Fitting a minibinder to the surface of MobB

This site on a molybdopterin-guanine dinucleotide biosynthesis protein B (MobB) domain-containing protein, from the Bacteroidota/Chlorobiota group, mixes aromatic rings with charged side chains and exposed backbone. A binder must cover the greasy parts while compensating any polar groups it takes out of water. All structures and outcomes here come from a prediction model rather than measurement, and real binding may differ.

Target sequence: MKNLLIIGGAARNVGKTTFIENIIRKFSTSHKIVSIKIKTIYPNDYFFHGKDVNPLSKSEPYRITEIKKEDFKSDSGRMLNAGAYKVYKIKTKAEQLLNAFNNCLSDIGENVVIICETNSLRGFVRPALYLFIKMNDIDEMKQSAKKLCKFADKIILSNGEKHDFDFNNLNIQNNSWQIKKNRI

Starting 69-residue minibinder: MFSEEEQRRIREFYRLEWEIYEELEAENPDLEEVSKERYRELFEAKMRTIIKDEEYFQELLEVLKDHYD

Co-folded model of the target and the binder:
């Protein structure tokens, strides 16, 4: 999918949200950007979490939510504030991941580019770019992330606030995400 | 992306994970009240009755660690 950029990360605190906001701010005046965040739900999530104000019911295979302007305080609401054309949150059972993503795509419209915050989706789709963010000098990483980061077009190092990435190297041409070659 | 075979194996395991959970829930009315460590013990014991290949079982244990967090 030439219009798909996937942003993955080794941990929660690598600054993925800020990284994506910077991309949206750079391109939103010239392109319609759809931001998608995927949360995968496992059985134990039903037992040990009190923070989800609207959890996926056991009978729901997935839930796709479009974030409106009134929700600007959440991480997904920040994407709208940065200038995203549409913002979606997907909660999905892991088995239903590809079905949920494809269903979301049927609603995004034409002539858009997509930024998807996820790791697991990369195993099932072929984006134009997969950028993977990790903390410098930390081996603490989920096994799924270790397996998927091998597909990354670029590994980006973070200290939690700043990233070793020049956003001028990122470009969109004919609704296709591209990374510029560095010239010596 | 993963091969078609690897994608199929991953989806089959995700389905199995929910099936094991449903069996544990049926067998343990108070399942939601157990510790994370106890849940893992019950889950892994159930999974061992289903997965006979030790190498495959150890592979799946690594996947489950990602799900416990």
């Amino acid at each position: 999918m030439k219009n798909l950029l996937i942003i993955g990360g080794a941990a929660r605190n690598v600054g993925k949200t800020t990284f994506i906001e910077n991309i949206i701010r750079k391109f939103s005046t010239s392109h319609k950007i759809v931001s998608i965040k995927i949360k995968t739900i496992y059985p134990n999530d039903y037992f040990f979490h009190g923070k989800d104000v609207n959890p996926l019911s056991k009978s729901e295979p997935y839930r796709i939510t479009e974030i409106k302007k009134e929700d600007f305080k959440s991480d997904s609401g920040r994407m709208l504030n940065a200038g995203a054309y549409k913002v979606y949150k997907i909660k999905t059972k892991a088995e239903q991941l590809l079905n949920a993503f494809n269903n979301c795509l049927s609603d995004i419209g034409e002539n858009v580019v997509i930024i998807c915050e996820t790791n697991s989706l990369r195993g099932f789709v072929r984006p134009a770019l997969y950028l993977f963010i990790k903390m410098n000098d930390i081996d603490e990483m989920k096994q799924s992330a270790k397996k998927l980061c091998k597909f990354a077009d670029k590994i980006i190092l973070s200290n939690g606030e700043k990233h070793d990435f020049d956003f001028n190297n990122l470009n969109i041409q004919n609704n296709s995400w591209q990374i510029k070659k560095n010239r010596i | 992306m993963f091969s078609e075979e690897e994608q199929r194996r991953i989806r089959e395991f995700y389905r199995l994970e929910w099936e094991i959970y449903e069996e544990l829930e049926a067998e343990n009315p108070d399942l939601e009240e157990v510790s994370k460590e106890r849940y893992r013990e019950l889950f892994e014991a159930k999974m061992r009755t289903i997965i006979k290949d030790e190498e495959y079982f150890q592979e799946l244990l690594e996947v489950l660690k990602d799900h416990y967090d």

The binder's opening residues and first helix run from target F124 past E95 to Y42 and P43. Its second helix meets target F47 and F48, and its third reaches K142 to S144. Each mutant is made from, and compared with, the working design, the best so far.

What does D69S do at the binder's tail? Predicted affinity is about the same. D69 has no stable partner and serine only grazes target K142. Elsewhere, binder V34 gains contact with target F47, while the backbone of binder H67 loses its hydrogen bond to target N44. The starting design stays.

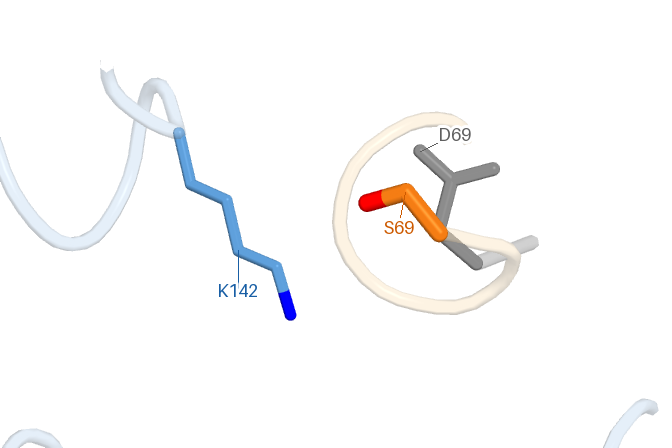
D69S near target K142, with the old side chain gray, the new one orange and target residues blue. Here and below, any dashes link polar atoms that lie close in one sampled model; the text follows the consensus of the predictions, so the two can differ.

How does F2L + E62W fare? It is predicted to weaken binding and is dropped. Leucine keeps the backbone hydrogen bond with target G123 but trades F151 for K147. Tryptophan lies against target Q143 and K147, where glutamate only brushed Q143, and binder I10 leaves target F124. The lost nonpolar contacts may outweigh the new ones.

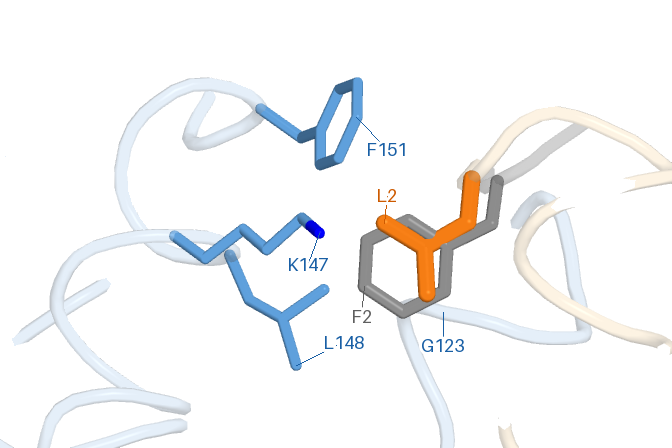
F2L among target G123, K147, L148 and F151.

What follows from F2M + E17K? Predicted affinity decreases sharply. The mutant removes the ring lying against target L148 and F151 and reverses a charge beside target P43. No reliable bound arrangement emerges, so contacts cannot show which mutation is responsible.

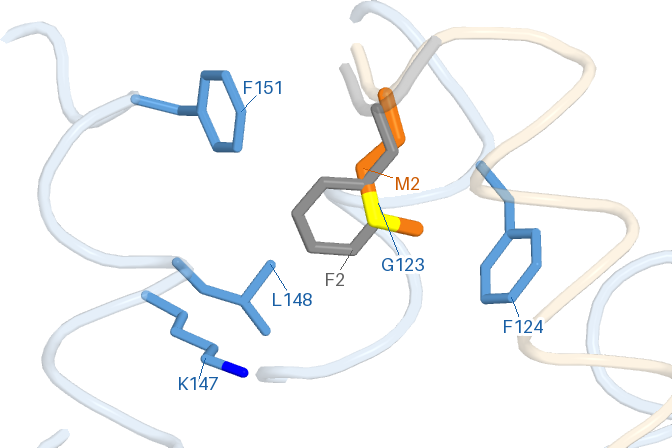
F2M with target G123, F124, K147, L148 and F151.

What is the effect of M1D + Q7V + I10S + W18M? It is predicted to weaken binding greatly, and the binder's placement becomes uncertain. Binder M1, Q7 and I10 originally surround target F124, while W18 spans target Y42, P43, Y46 and K93. Polar replacements at 1 and 10 and the loss of a broad ring plausibly uncover both patches.

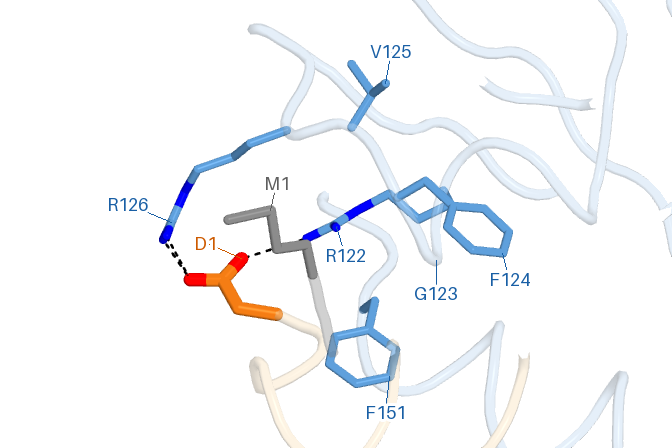
M1D beside target R122 to R126 and F151.

What happens with E32R, in the loop after the first helix? Predicted affinity increases, and this becomes the working design. Glutamate rested on target F47, whereas arginine lies against Y46, perhaps because its flat, positive end suits an aromatic ring. Binder Y14, K36 and Y68 gain contacts with target Y42, F47 and F48, respectively, although others lapse, including binder W18 with target Y46.

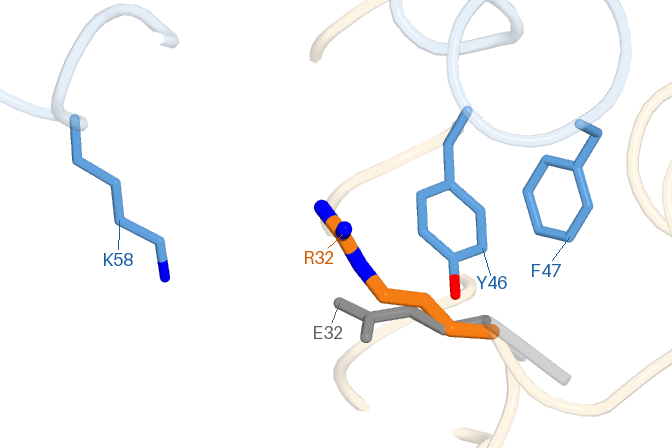
E32R with target Y46, F47 and K58.

Where does Q7R + K36A + Y68F + D69S lead? Predicted affinity decreases, so the mutant is set aside. Positions 7 and 36 keep their aromatic partners, F68 adds target N44, and the S69 backbone hydrogen-bonds to target K142. However, binder E6 loses its salt bridge to target K147, and the binder H67 backbone switches from target H49 to N44. The broken salt bridge may contribute.

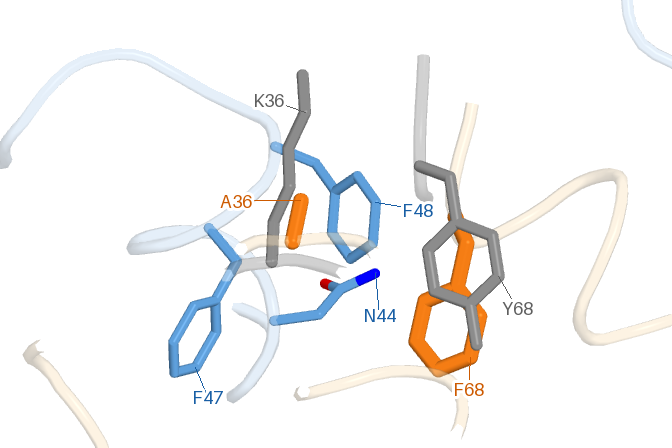
Y68F and K36A around target N44, F47 and F48.

How does Y14D + K36Q compare? It is predicted to strengthen binding, and both mutations are carried forward. Tyrosine leaned on target Y42, A94 and E95; aspartate gives up Y42 but hydrogen-bonds to the backbone of A94 and E95. These residues begin a helix, where free amide groups generally welcome a carboxylate. Glutamine retains target F47 and F48 and adds a hydrogen bond to the F47 backbone. Either mutation could supply the gain.

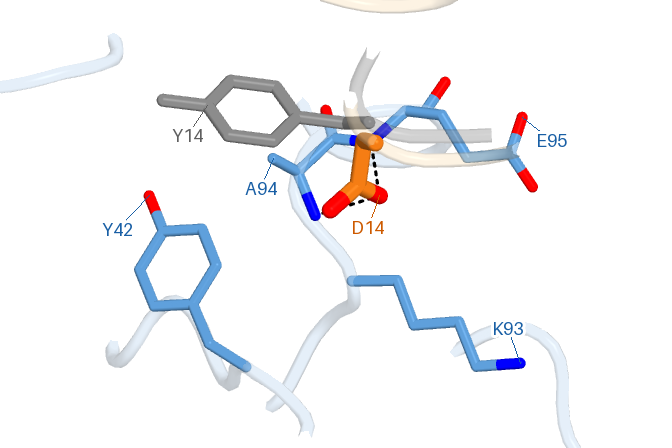
Y14D beside target Y42, K93, A94 and E95.

What comes of Q7E + E17D + Y21F + D66E? Predicted affinity decreases steeply, leaving no dependable model of the complex. In the working design, Q7 touches target F124, E17 and Y21 flank target P43, and D66 hydrogen-bonds to the target's Q143 and S144 backbone and S144 side chain. A longer acid might spoil that fit, but D66E is not tested alone.

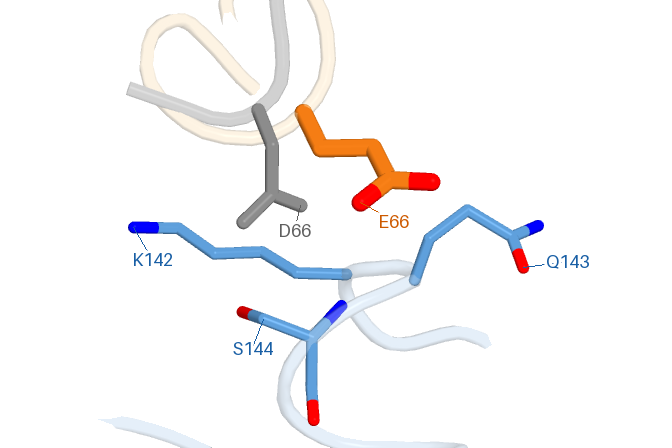
D66E laid onto the earlier design's pose, with target K142, Q143 and S144.

What does R11I + V34Y change? Predicted affinity holds roughly steady, and the working design stays. Isoleucine keeps arginine's contact with target E95 and also reaches F124. In the loop, tyrosine merely skims target F47, as valine did.

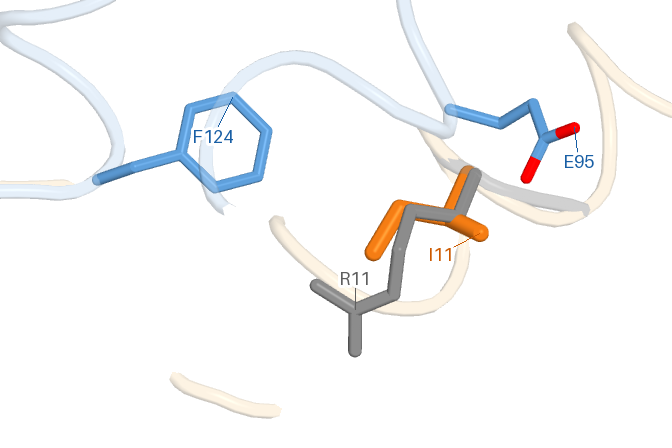
R11I with target E95 and F124.

How does R11K + D14E + R15Q + D69N turn out? It is predicted to weaken binding substantially. Binder position 11 moves from target E95 to F124, position 14 loses its hydrogen bond to A94, and position 15 loses its salt bridge to E95. The tail also releases target K142. Disruption around target A94 and E95 is a likely cause.

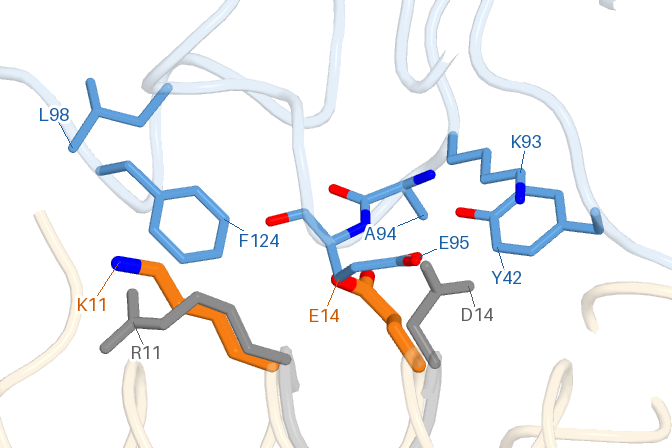
D14E and R11K near target A94, E95 and F124.

What about E17V + H67L? Predicted affinity decreases, and neither mutation is kept. Valine still touches target P43. Leucine keeps target Y42 and rests against N44, but the hydrogen bond from its backbone to N44 disappears. Nonpolar contact may be a poor substitute here, though the two effects cannot be separated.

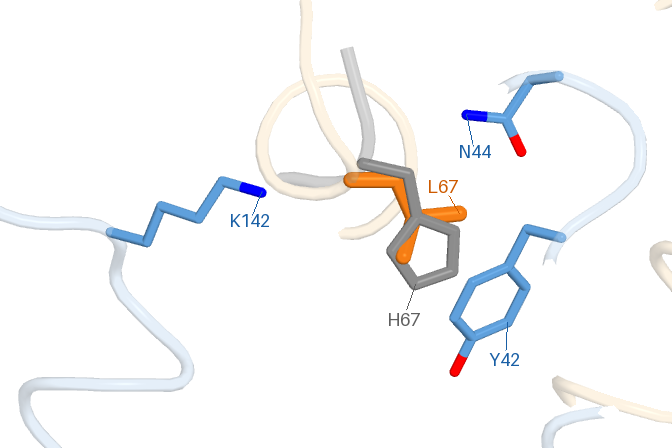
H67L with target Y42, N44 and K142.

What results from L31G + Q36M? A large decrease in predicted affinity follows. Methionine keeps target F48 but loses both glutamine's contact with F47 and the hydrogen bond to its backbone. Glycine gives up a faint touch on F47 and may loosen the binder loop, where R32 leaves target Y46. Renewed contacts from binder W18 and Y21 apparently do not compensate.

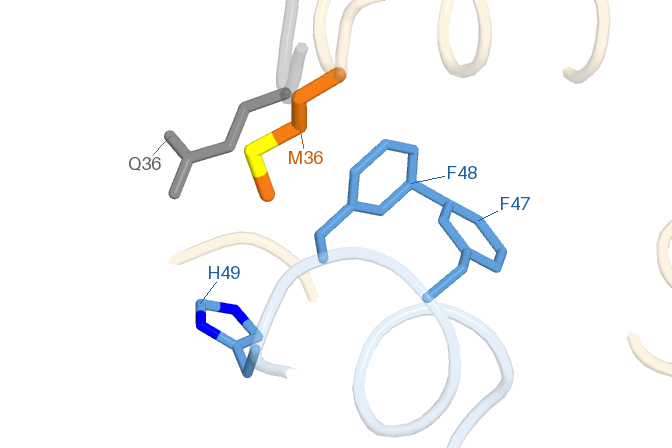
Q36M beside target F47, F48 and H49.

What does D14E do alone? It is predicted to weaken binding severely. Glutamate still touches target A94 and E95 but hydrogen-bonds only to the E95 backbone, and binder R11 loses contact with E95. Since the charge is unchanged, the extra methylene probably misplaces the carboxylate. This mutation could also explain much of the result for the earlier mutant containing it.

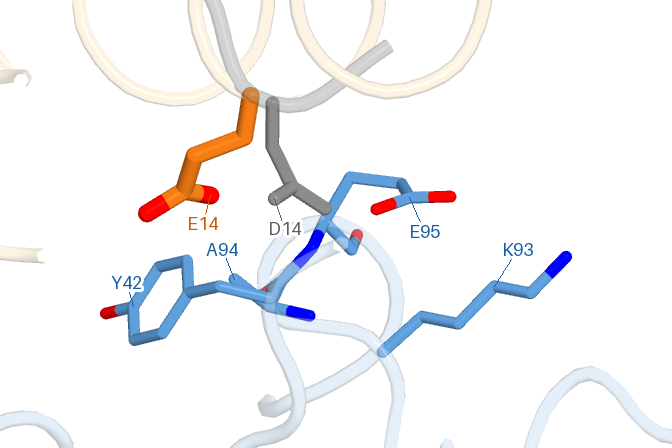
D14E with target Y42, K93, A94 and E95.

How does F2L + R11I + R15I + L64V perform? Predicted affinity increases, and all four enter the working design. L2 keeps the backbone bond with target G123 and now reaches K147 without surrendering L148 or F151. I11 spans target E95 and F124, I15 touches E95 without the former salt bridge, and V64 loses a marginal contact with target N44. Broader nonpolar coverage may offset binder D14 sitting near the like charge of target E95. Still, F2L and R11I appeared earlier without a gain, so no single mutation earns the credit.

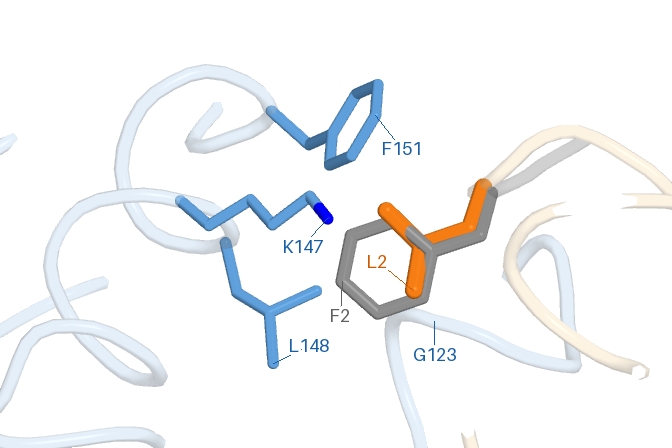
F2L with target G123, K147, L148 and F151.

What does W18V do in the first helix? Predicted affinity decreases drastically, and the binder can no longer be placed with confidence. Tryptophan covers target I41, Y42, P43 and K93, a span that the small, branched valine presumably cannot fill. W18 is retained.

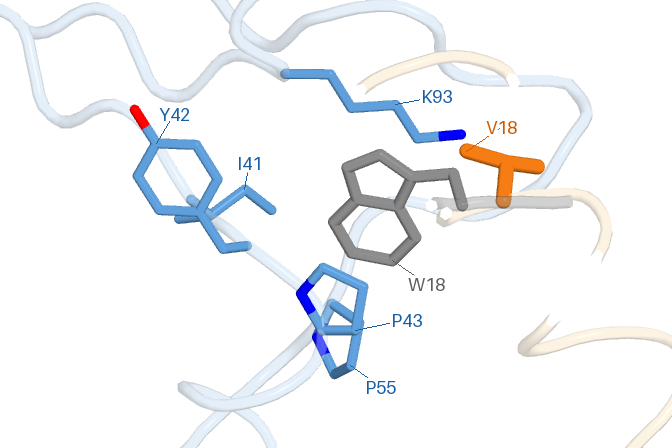
W18V laid onto the earlier design's pose, with target I41, Y42, P43, P55 and K93.

The best design overall carries F2L + R11I + Y14D + R15I + E32R + K36Q + L64V. It has a confidently modelled interface and is predicted to bind far more strongly than the start.

Final sequence: MLSEEEQRRIIEFDILEWEIYEELEAENPDLREVSQERYRELFEAKMRTIIKDEEYFQELLEVVKDHYD

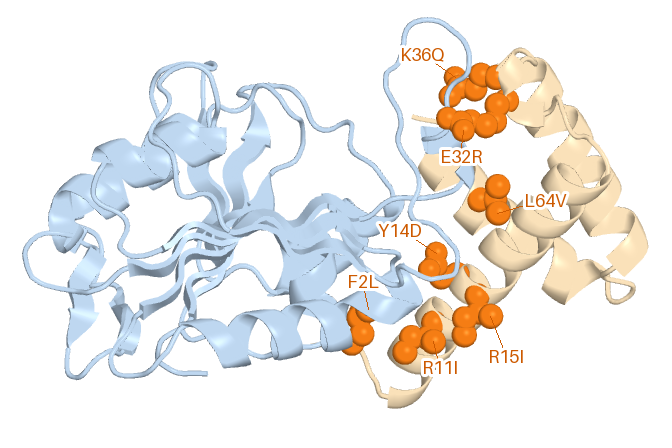
The final complex, with the target pale blue, the binder pale orange and side chains that differ from the start as orange spheres.

For this target, the predictions favor nonpolar coverage combined with closely fitted hydrogen bonds to the target backbone. Single mutations give the clearest guidance: a broad ring at binder position 18 against target Y42 and P43, a short aspartate at 14 against target A94 and E95, and arginine at 32 beside target Y46.

With less certainty, the predictions favor nonpolar side chains at binder positions 1, 2, 10 and 11 around target F124, L148 and F151. They also favor aspartate at 66 against target Q143 and S144, and glutamine at 36, whose backbone partner in the final complex is target N44. They argue against shrinking binder W18 or lengthening D14 and, more tentatively, against polar residues at 1 and 10, glycine at 31, or replacing E17, D66 or H67.